# Side-chain replacements in a minibinder against a Pseudomonas histidine kinase

Target, a histidine kinase from Pseudomonas (possibly a single domain): MSWNPRQLSARQSLMDSRTRMIDIQECLDHLELIPCDVDATQCLARHIRWLALSADTALLASTNGFCLELYNLINTPRFDKKMNDTTLQTLKKCCNLLAWQLELTNPRTGILHMDRREEIILLSELKKSLKSTLTITTRSFKTARLLTL

Starting binder: MKKKKKLKKALKKYEEEFKRFNKYMVQQFKNLLKEDDVDLKEFLEFGKEVLERLLYRMGRSGDEKTRKILEKLFKKHWKELKKEIKELYKESKS

A model of the two together, with the target as the first chain:
Amino acid sequence: MSWNPRQLSARQSLMDSRTRMIDIQECLDHLELIPCDVDATQCLARHIRWLALSADTALLASTNGFCLELYNLINTPRFDKKMNDTTLQTLKKCCNLLAWQLELTNPRTGILHMDRREEIILLSELKKSLKSTLTITTRSFKTARLLTL
Amino acid sequence: MKKKKKLKKALKKYEEEFKRFNKYMVQQFKNLLKEDDVDLKEFLEFGKEVLERLLYRMGRSGDEKTRKILEKLFKKHWKELKKEIKELYKESKS
């Protein structure tokens, strides 16, 4: 079966996304060494945003939701302050799964037949890690609010 | 001693990624079988391409010894995947 122009553009978009995963891994490797590096966390968020907003969303439709969920979780104020070891390790697992989803996406159809169970589990773990930080912050904020009323 | 430990750690990481490859490909095939229109030959060709990219990425910064070890892992995991996929296909037809 020959490739039509739409299929060639979709293949290039998928290859560009796979290349972007190299940049993401570099950001994660840096964060392993310097966990609270603001530049590295912002760089990571920008790369994930690029994947989530890829021009050929039809090709990446199976992966788009995962990318959007990741972006929404990490694109928050002071995310660099919330980067503990548990969060970083879970985020690395999420990005490794994302890399596999891109590798296993059919370049001709954009279809991914991968079970979404691991994706759901990892997102839940990431949210829980971030929620623990937010719960602590919310508790402090509630106390301050009561004192000012 | 330092080189030997570094190689041993890298090989463990490589083996883990090949095991993930097998797990994900089997999972994909099982899901594909639910859709009735399975081309076994096309799926195996796709799987081989994925594994070849994995081999390339893991070997690009390694020396000749590392590349030969990765090639052995490639052959082993590819053989195991083909066997498992063909068994699943045969079971779906019975």
């Amino acid at each position: 079966m020959s490739w039509n122009p739409r299929q060639l553009s979709a293949r290039q978009s998928l290859m560009d996304s796979r290349t972007r995963m190299i940049d993401i891994q570099e950001c994660l490797d840096h964060l392993e060494l310097i966990p609270c590096d603001v530049d590295a966390t912002q760089c990571l968020a920008r790369h994930i945003r690029w994947l989530a907003l890829s021009a050929d969303t039809a090709l990446l439709a199976s992966t788009n939701g995962f990318c959007l969920e990741l972006y929404n979780l990490i694109n928050t104020p002071r995310f660099d302050k919330k980067m503990n070891d548990t969060t970083l390790q879970t985020l690395k697992k999420c990005c490794n799964l994302l890399a596999w989803q891109l590798e296993l996406t059919n370049p001709r159809t954009g279809i991914l037949h991968m079970d979404r169970r691991e994706e759901i589990i990892l997102l839940s773990e990431l949210k829980k890690s971030l929620k623990s930080t937010l719960t602590i912050t919310t508790r402090s904020f509630k106390t301050a609010r009561l004192l000012t009323l | 001693m330092k080189k030997k430990k570094k190689l041993k750690k890298a090989l463990k990481k490589y083996e883990e990624e090949f095991k993930r490859f097998n797990k994900y490909m089997v999972q994909q095939f099982k899901n594909l079988l639910k859709e009735d229109d399975v081309d076994l030959k096309e799926f195996l060709e796709f799987g081989k391409e994925v594994l070849e990219r994995l081999l390339y990425r893991m070997g690009r910064s390694g020396d000749e010894k590392t590349r030969k070890i990765l090639e052995k892992l490639f052959k082993k995991h590819w053989k195991e995947l083909k066997k498992e996929i063909k068994e699943l296909y045969k079971e779906s037809k019975s």

All structures and binding changes here were computed from predicted interfaces, not measured.

## 1. R20Q

R20, in the binder's first helix, lay against target W100. Replacing it with glutamine increased predicted affinity, and this mutant became the running best. Q20 kept the contact and added hydrogen bonds to target N96 and W100, while binder E17 lost its own bond to W100. The shorter, neutral amide probably placed its polar atoms better for this pair of residues.

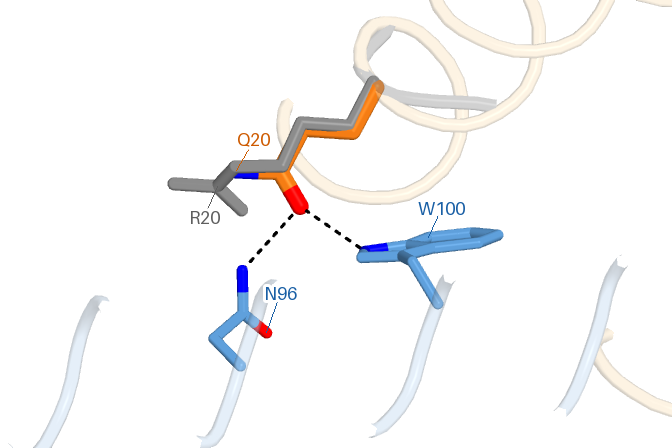
R20Q beside target N96 and W100, with the old side chain gray, the new one orange and target residues blue. These views use one predicted model apiece and draw its polar contacts as dashes; the text goes by what most predictions agree on, which may be fewer bonds.

## 2. Q20Y and Q27F

Binder Q20 hydrogen-bonded to target N96 and W100. Farther along the first helix, Q27 touched target M114 and D115 and bonded to the D115 backbone. With both made aromatic, the modelled interaction got weaker than in the running best. Y20 still met W100, and F27 lay against target H113, M114 and D115, but neither kept the hydrogen bonds. Ring contacts apparently did not compensate, though the cost could not be assigned to either replacement.

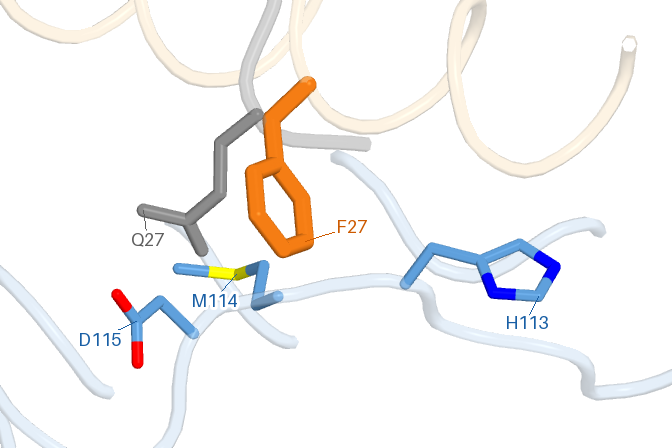
Q27F with target H113, M114 and D115.

## 3. Y24E and R53E

Binder Y24 nestled among target L97, W100, L104 and M114 and hydrogen-bonded to E118. R53, in the second helix, formed a salt bridge with target E103 and bonded to its backbone, despite lying near the positive target R18. Predicted affinity fell sharply for the double mutant, and no reliable bound arrangement emerged. Plausibly, E24 put a charge into a hydrophobic patch, and both glutamates faced acidic target residues. Either replacement could have been responsible.

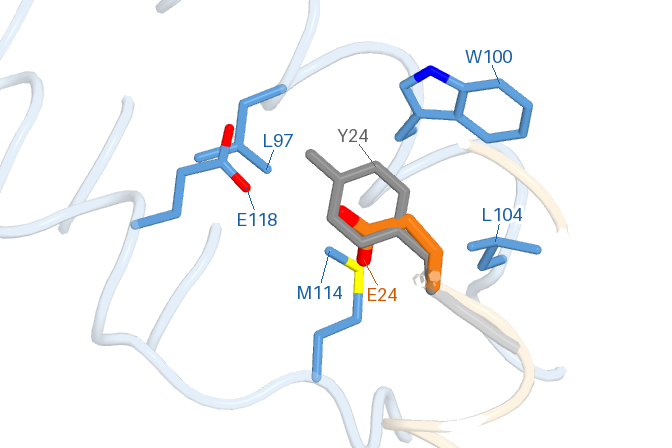
Y24E laid onto the earlier design's pose, with target L97, W100, L104, M114 and E118.

## 4. F21Y and L54F

Binder F21 contacted target W100 and L104, and L54 reached W100 from the second helix. This mutant was predicted to bind more weakly. Both new rings touched W100, but Y21 no longer met L104. The added hydroxyl or the bulkier residue at 54 may have disturbed a close hydrophobic fit.

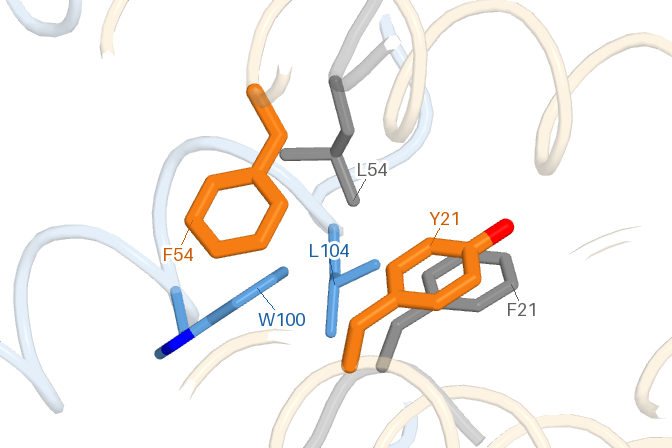
F21Y and L54F around target W100 and L104.

## 5. L32W and E35R

Toward the end of the binder's first helix, L32 rested against target H113, which E35 only grazed. The pair of replacements decreased predicted affinity. Neither W32 nor R35 held a lasting contact with the target, and binder Q27 and Q28 lost contact with target D115 and M114, respectively. The larger side chains may have fitted poorly beside this target loop.

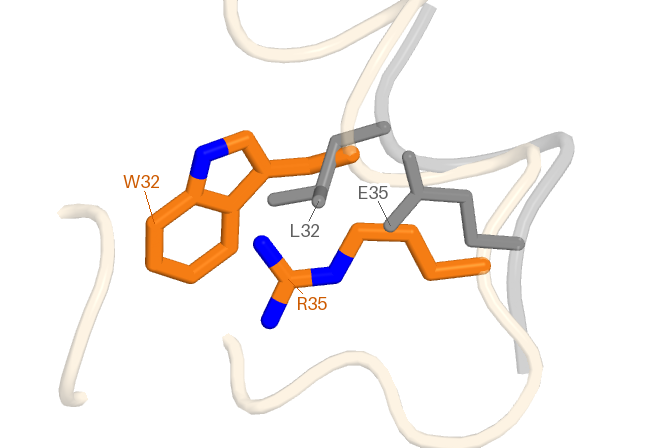
L32W and E35R, with the old binder laid onto the new pose and no target residue near enough to be drawn.

## 6. K23R

K23, in the binder's first helix, formed a salt bridge with target E118. Arginine left the modelled interaction essentially unchanged, so lysine stayed. R23 made the same bridge, suggesting that either positive side chain could serve.

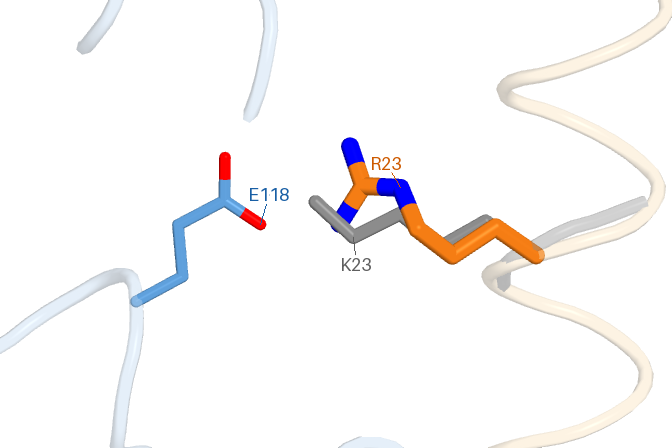
K23R next to target E118.

## 7. M25S and L32A

Binder M25 brushed target L104, while L32 lay against target H113. With both shortened, the binder was predicted to bind more tightly, and it became the running best. S25 had no persistent target contact. A32 still touched H113, and binder loop residue D37 now met that histidine and hydrogen-bonded to it. Alanine may have made room for D37, although the gain belonged to the two replacements together.

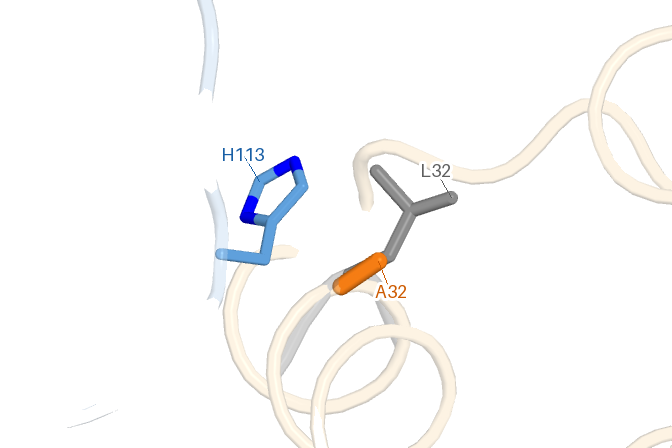
L32A beside target H113.

## 8. Q27R

Binder Q27 touched target D115 and hydrogen-bonded to its backbone. Predicted affinity decreased with arginine here. R27 left D115 for a salt bridge with target E118, and binder K23 lost its bridge to that glutamate. The mutant thus appeared to swap one bridge for another while giving up the backbone bond, which F27 had also lacked.

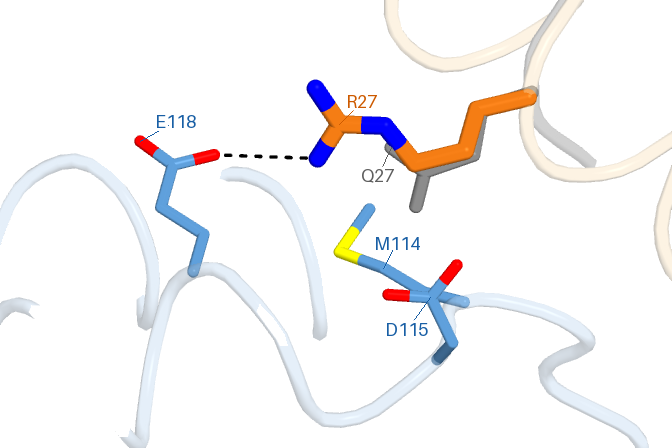
Q27R with target M114, D115 and E118.

## 9. E17A

E17, in the binder's first helix, had only a glancing contact with target W100. Alanine made no appreciable difference to predicted affinity and was not kept. A17 was just as marginal to the interface, so the glutamate had probably contributed little since Q20 was introduced.

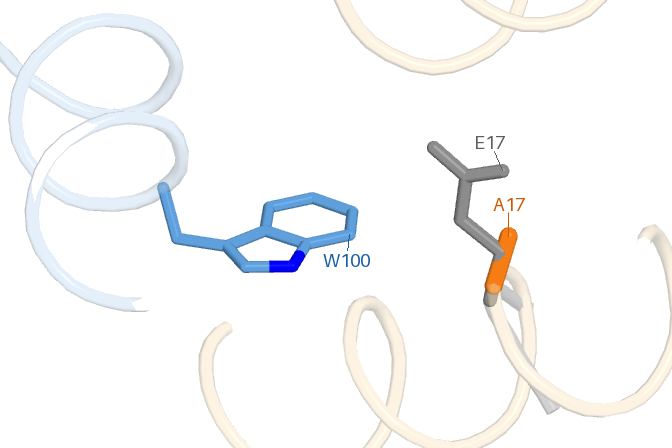
E17A near target W100.

## 10. Q28V and A32L

Binder Q28 hydrogen-bonded to the backbone of target L104 and H113 and lay against H113 and M114. A32 also touched H113. The modelled interaction was about as strong after both replacements, and the running best stood. V28 traded the hydrogen bonds for nonpolar contact with L104, H113 and M114. L32 met H113, binder D37 lost it, and binder N31 gained a bond to target D115. These changes may have balanced out, and the D37 bond was evidently dispensable here.

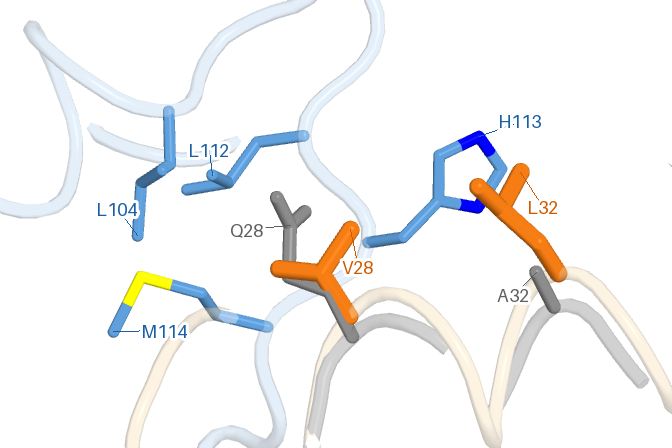
Q28V and A32L with target L104, L112, H113 and M114.

## 11. E42K

E42, in the binder's second helix, made a salt bridge with target R108. Reversing its charge left predicted affinity about level, and glutamate was retained. K42 found no regular partner on the target. The lost bridge was presumably worth little, as is common when water competes for the charges.

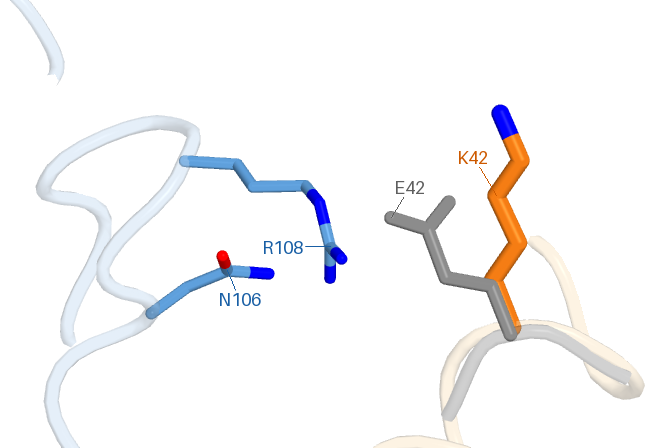
E42K near target N106 and R108.

## 12. Q28V

Binder Q28, with its backbone bonds to target L104 and H113 and its contact with M114, was now replaced alone. The mutant was predicted to bind about as tightly as the running best and was not carried forward. V28 again lay against all three residues. Binder E35 gained contact with H113, while R53 lost its bond to the target E103 backbone. Hydrophobic contact seemed a fair substitute for the glutamine's hydrogen bonds.

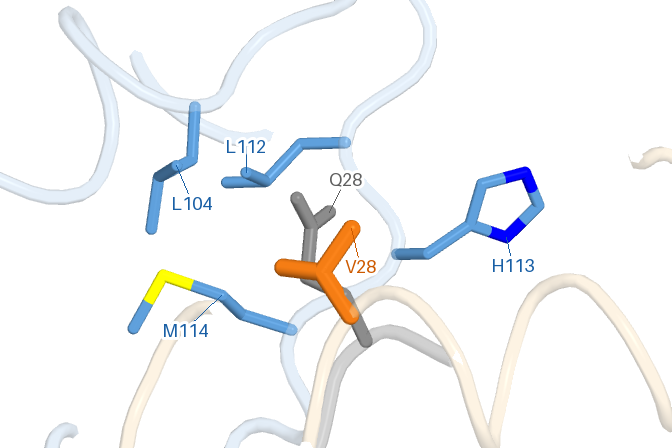
Q28V with target L104, L112, H113 and M114.

## 13. Q27V and A32H

Binder Q27 held the backbone of target D115, and A32 sat against target H113. Together, the replacements made the modelled interaction weaker. V27 only skimmed H113. H32 touched it, but binder D37 no longer did, and N31 gained a bond to D115. Similar shifts at D37 and N31 had been tolerated in mutant 10, so losing Q27's backbone bond was a plausible cause, though histidine could also have contributed.

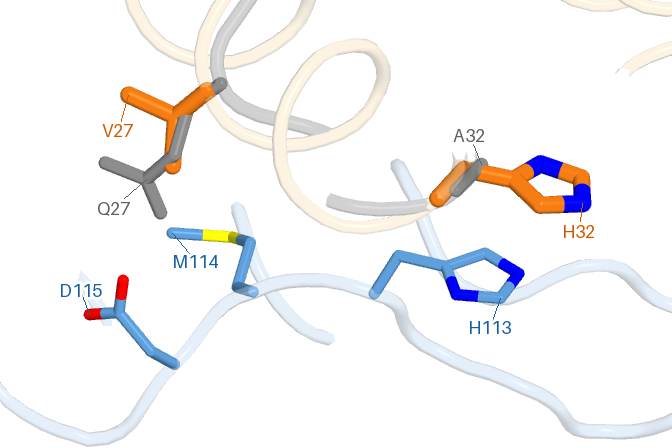
Q27V and A32H with target H113, M114 and D115.

## 14. Q28V and F46M

Binder Q28 bonded to the backbone of target L104 and H113, while F46, in the second helix, contacted target L104, N106 and P107. Predicted affinity increased, making this mutant the running best. V28 made its earlier contacts, and M46 touched only L104. Binder E42 gained a hydrogen bond to N106, and V50 shifted from target L104 to E103. Since Q28V alone had been neutral, the gain pointed to F46M, at least alongside valine. Flexible methionine may have settled around L104 better than the rigid ring.

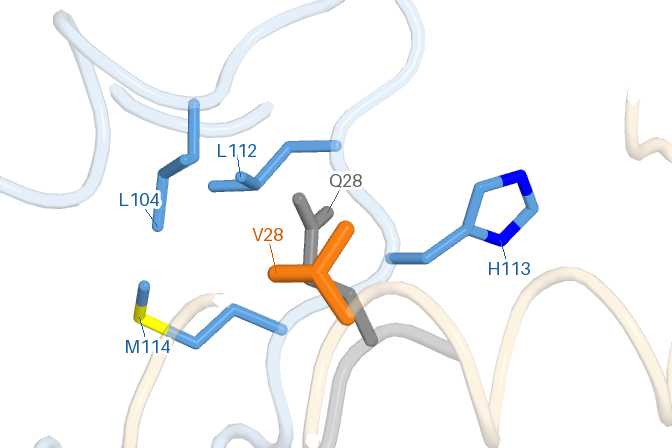
Q28V with target L104, L112, H113 and M114.

## 15. E35D and K41E

Binder E35 rested against target H113, whereas K41, in the second helix, had no consistent target contact. The mutant was predicted to bind more weakly and was set aside. D35 added a hydrogen bond to H113, and E41 stayed clear of the target. Elsewhere, binder E42 lost its bond to target N106, and Q20 fitted less closely against target W100. The local contacts did not explain the decline.

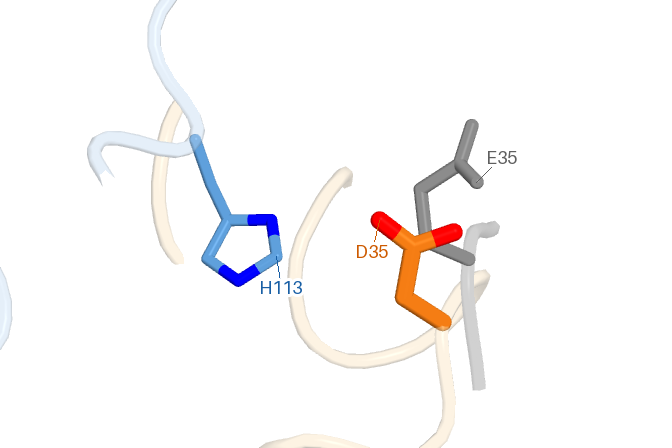
E35D beside target H113.

## The final design

Mutant 14 was the best overall, with a confidently modelled interface and much higher predicted affinity than the start. It carried R20Q, M25S, Q28V, L32A and F46M.

Final binder: MKKKKKLKKALKKYEEEFKQFNKYSVQVFKNALKEDDVDLKEFLEMGKEVLERLLYRMGRSGDEKTRKILEKLFKKHWKELKKEIKELYKESKS

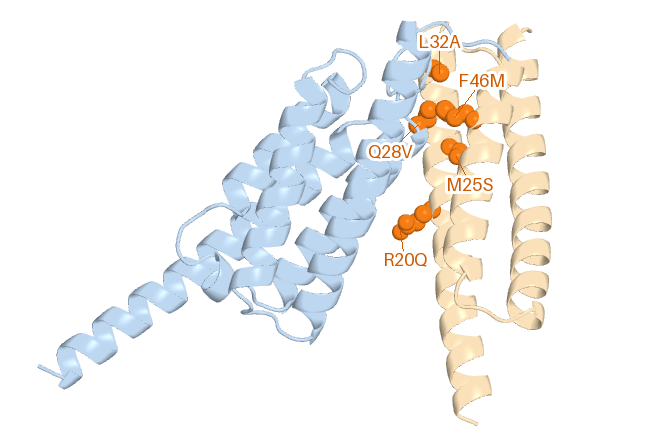
The final complex, with the target pale blue, the binder pale orange and side chains that differ from the start as orange spheres.

## What this target wants

The predictions favored a hydrophobic center over target L97, W100, L104 and M114, supplied by binder F21, Y24, V28, M46 and L54. Glutamine served about as well as valine at 28, and methionine was preferred to phenylalanine at 46 in the valine background. Around this center, they favored neutral amides: binder Q20 for target N96 and W100, and Q27 for the target D115 backbone. Every mutant that replaced either glutamine had lower predicted affinity.

Target H113 was surrounded by binder N31, A32, E35 and D37, with small residues at 32 and 25 favored as a pair. Binder R53 supplied a positive partner for target E103, whereas the charges at binder 17 and 42 seemed to matter little.

The predictions argued most strongly against acidic residues at binder 24 and 53 together. They also disfavored arginine at 27, and the paired enlargements at 21 and 54 or at 32 and 35. A new salt bridge or hydrogen bond did not by itself ensure tighter predicted binding.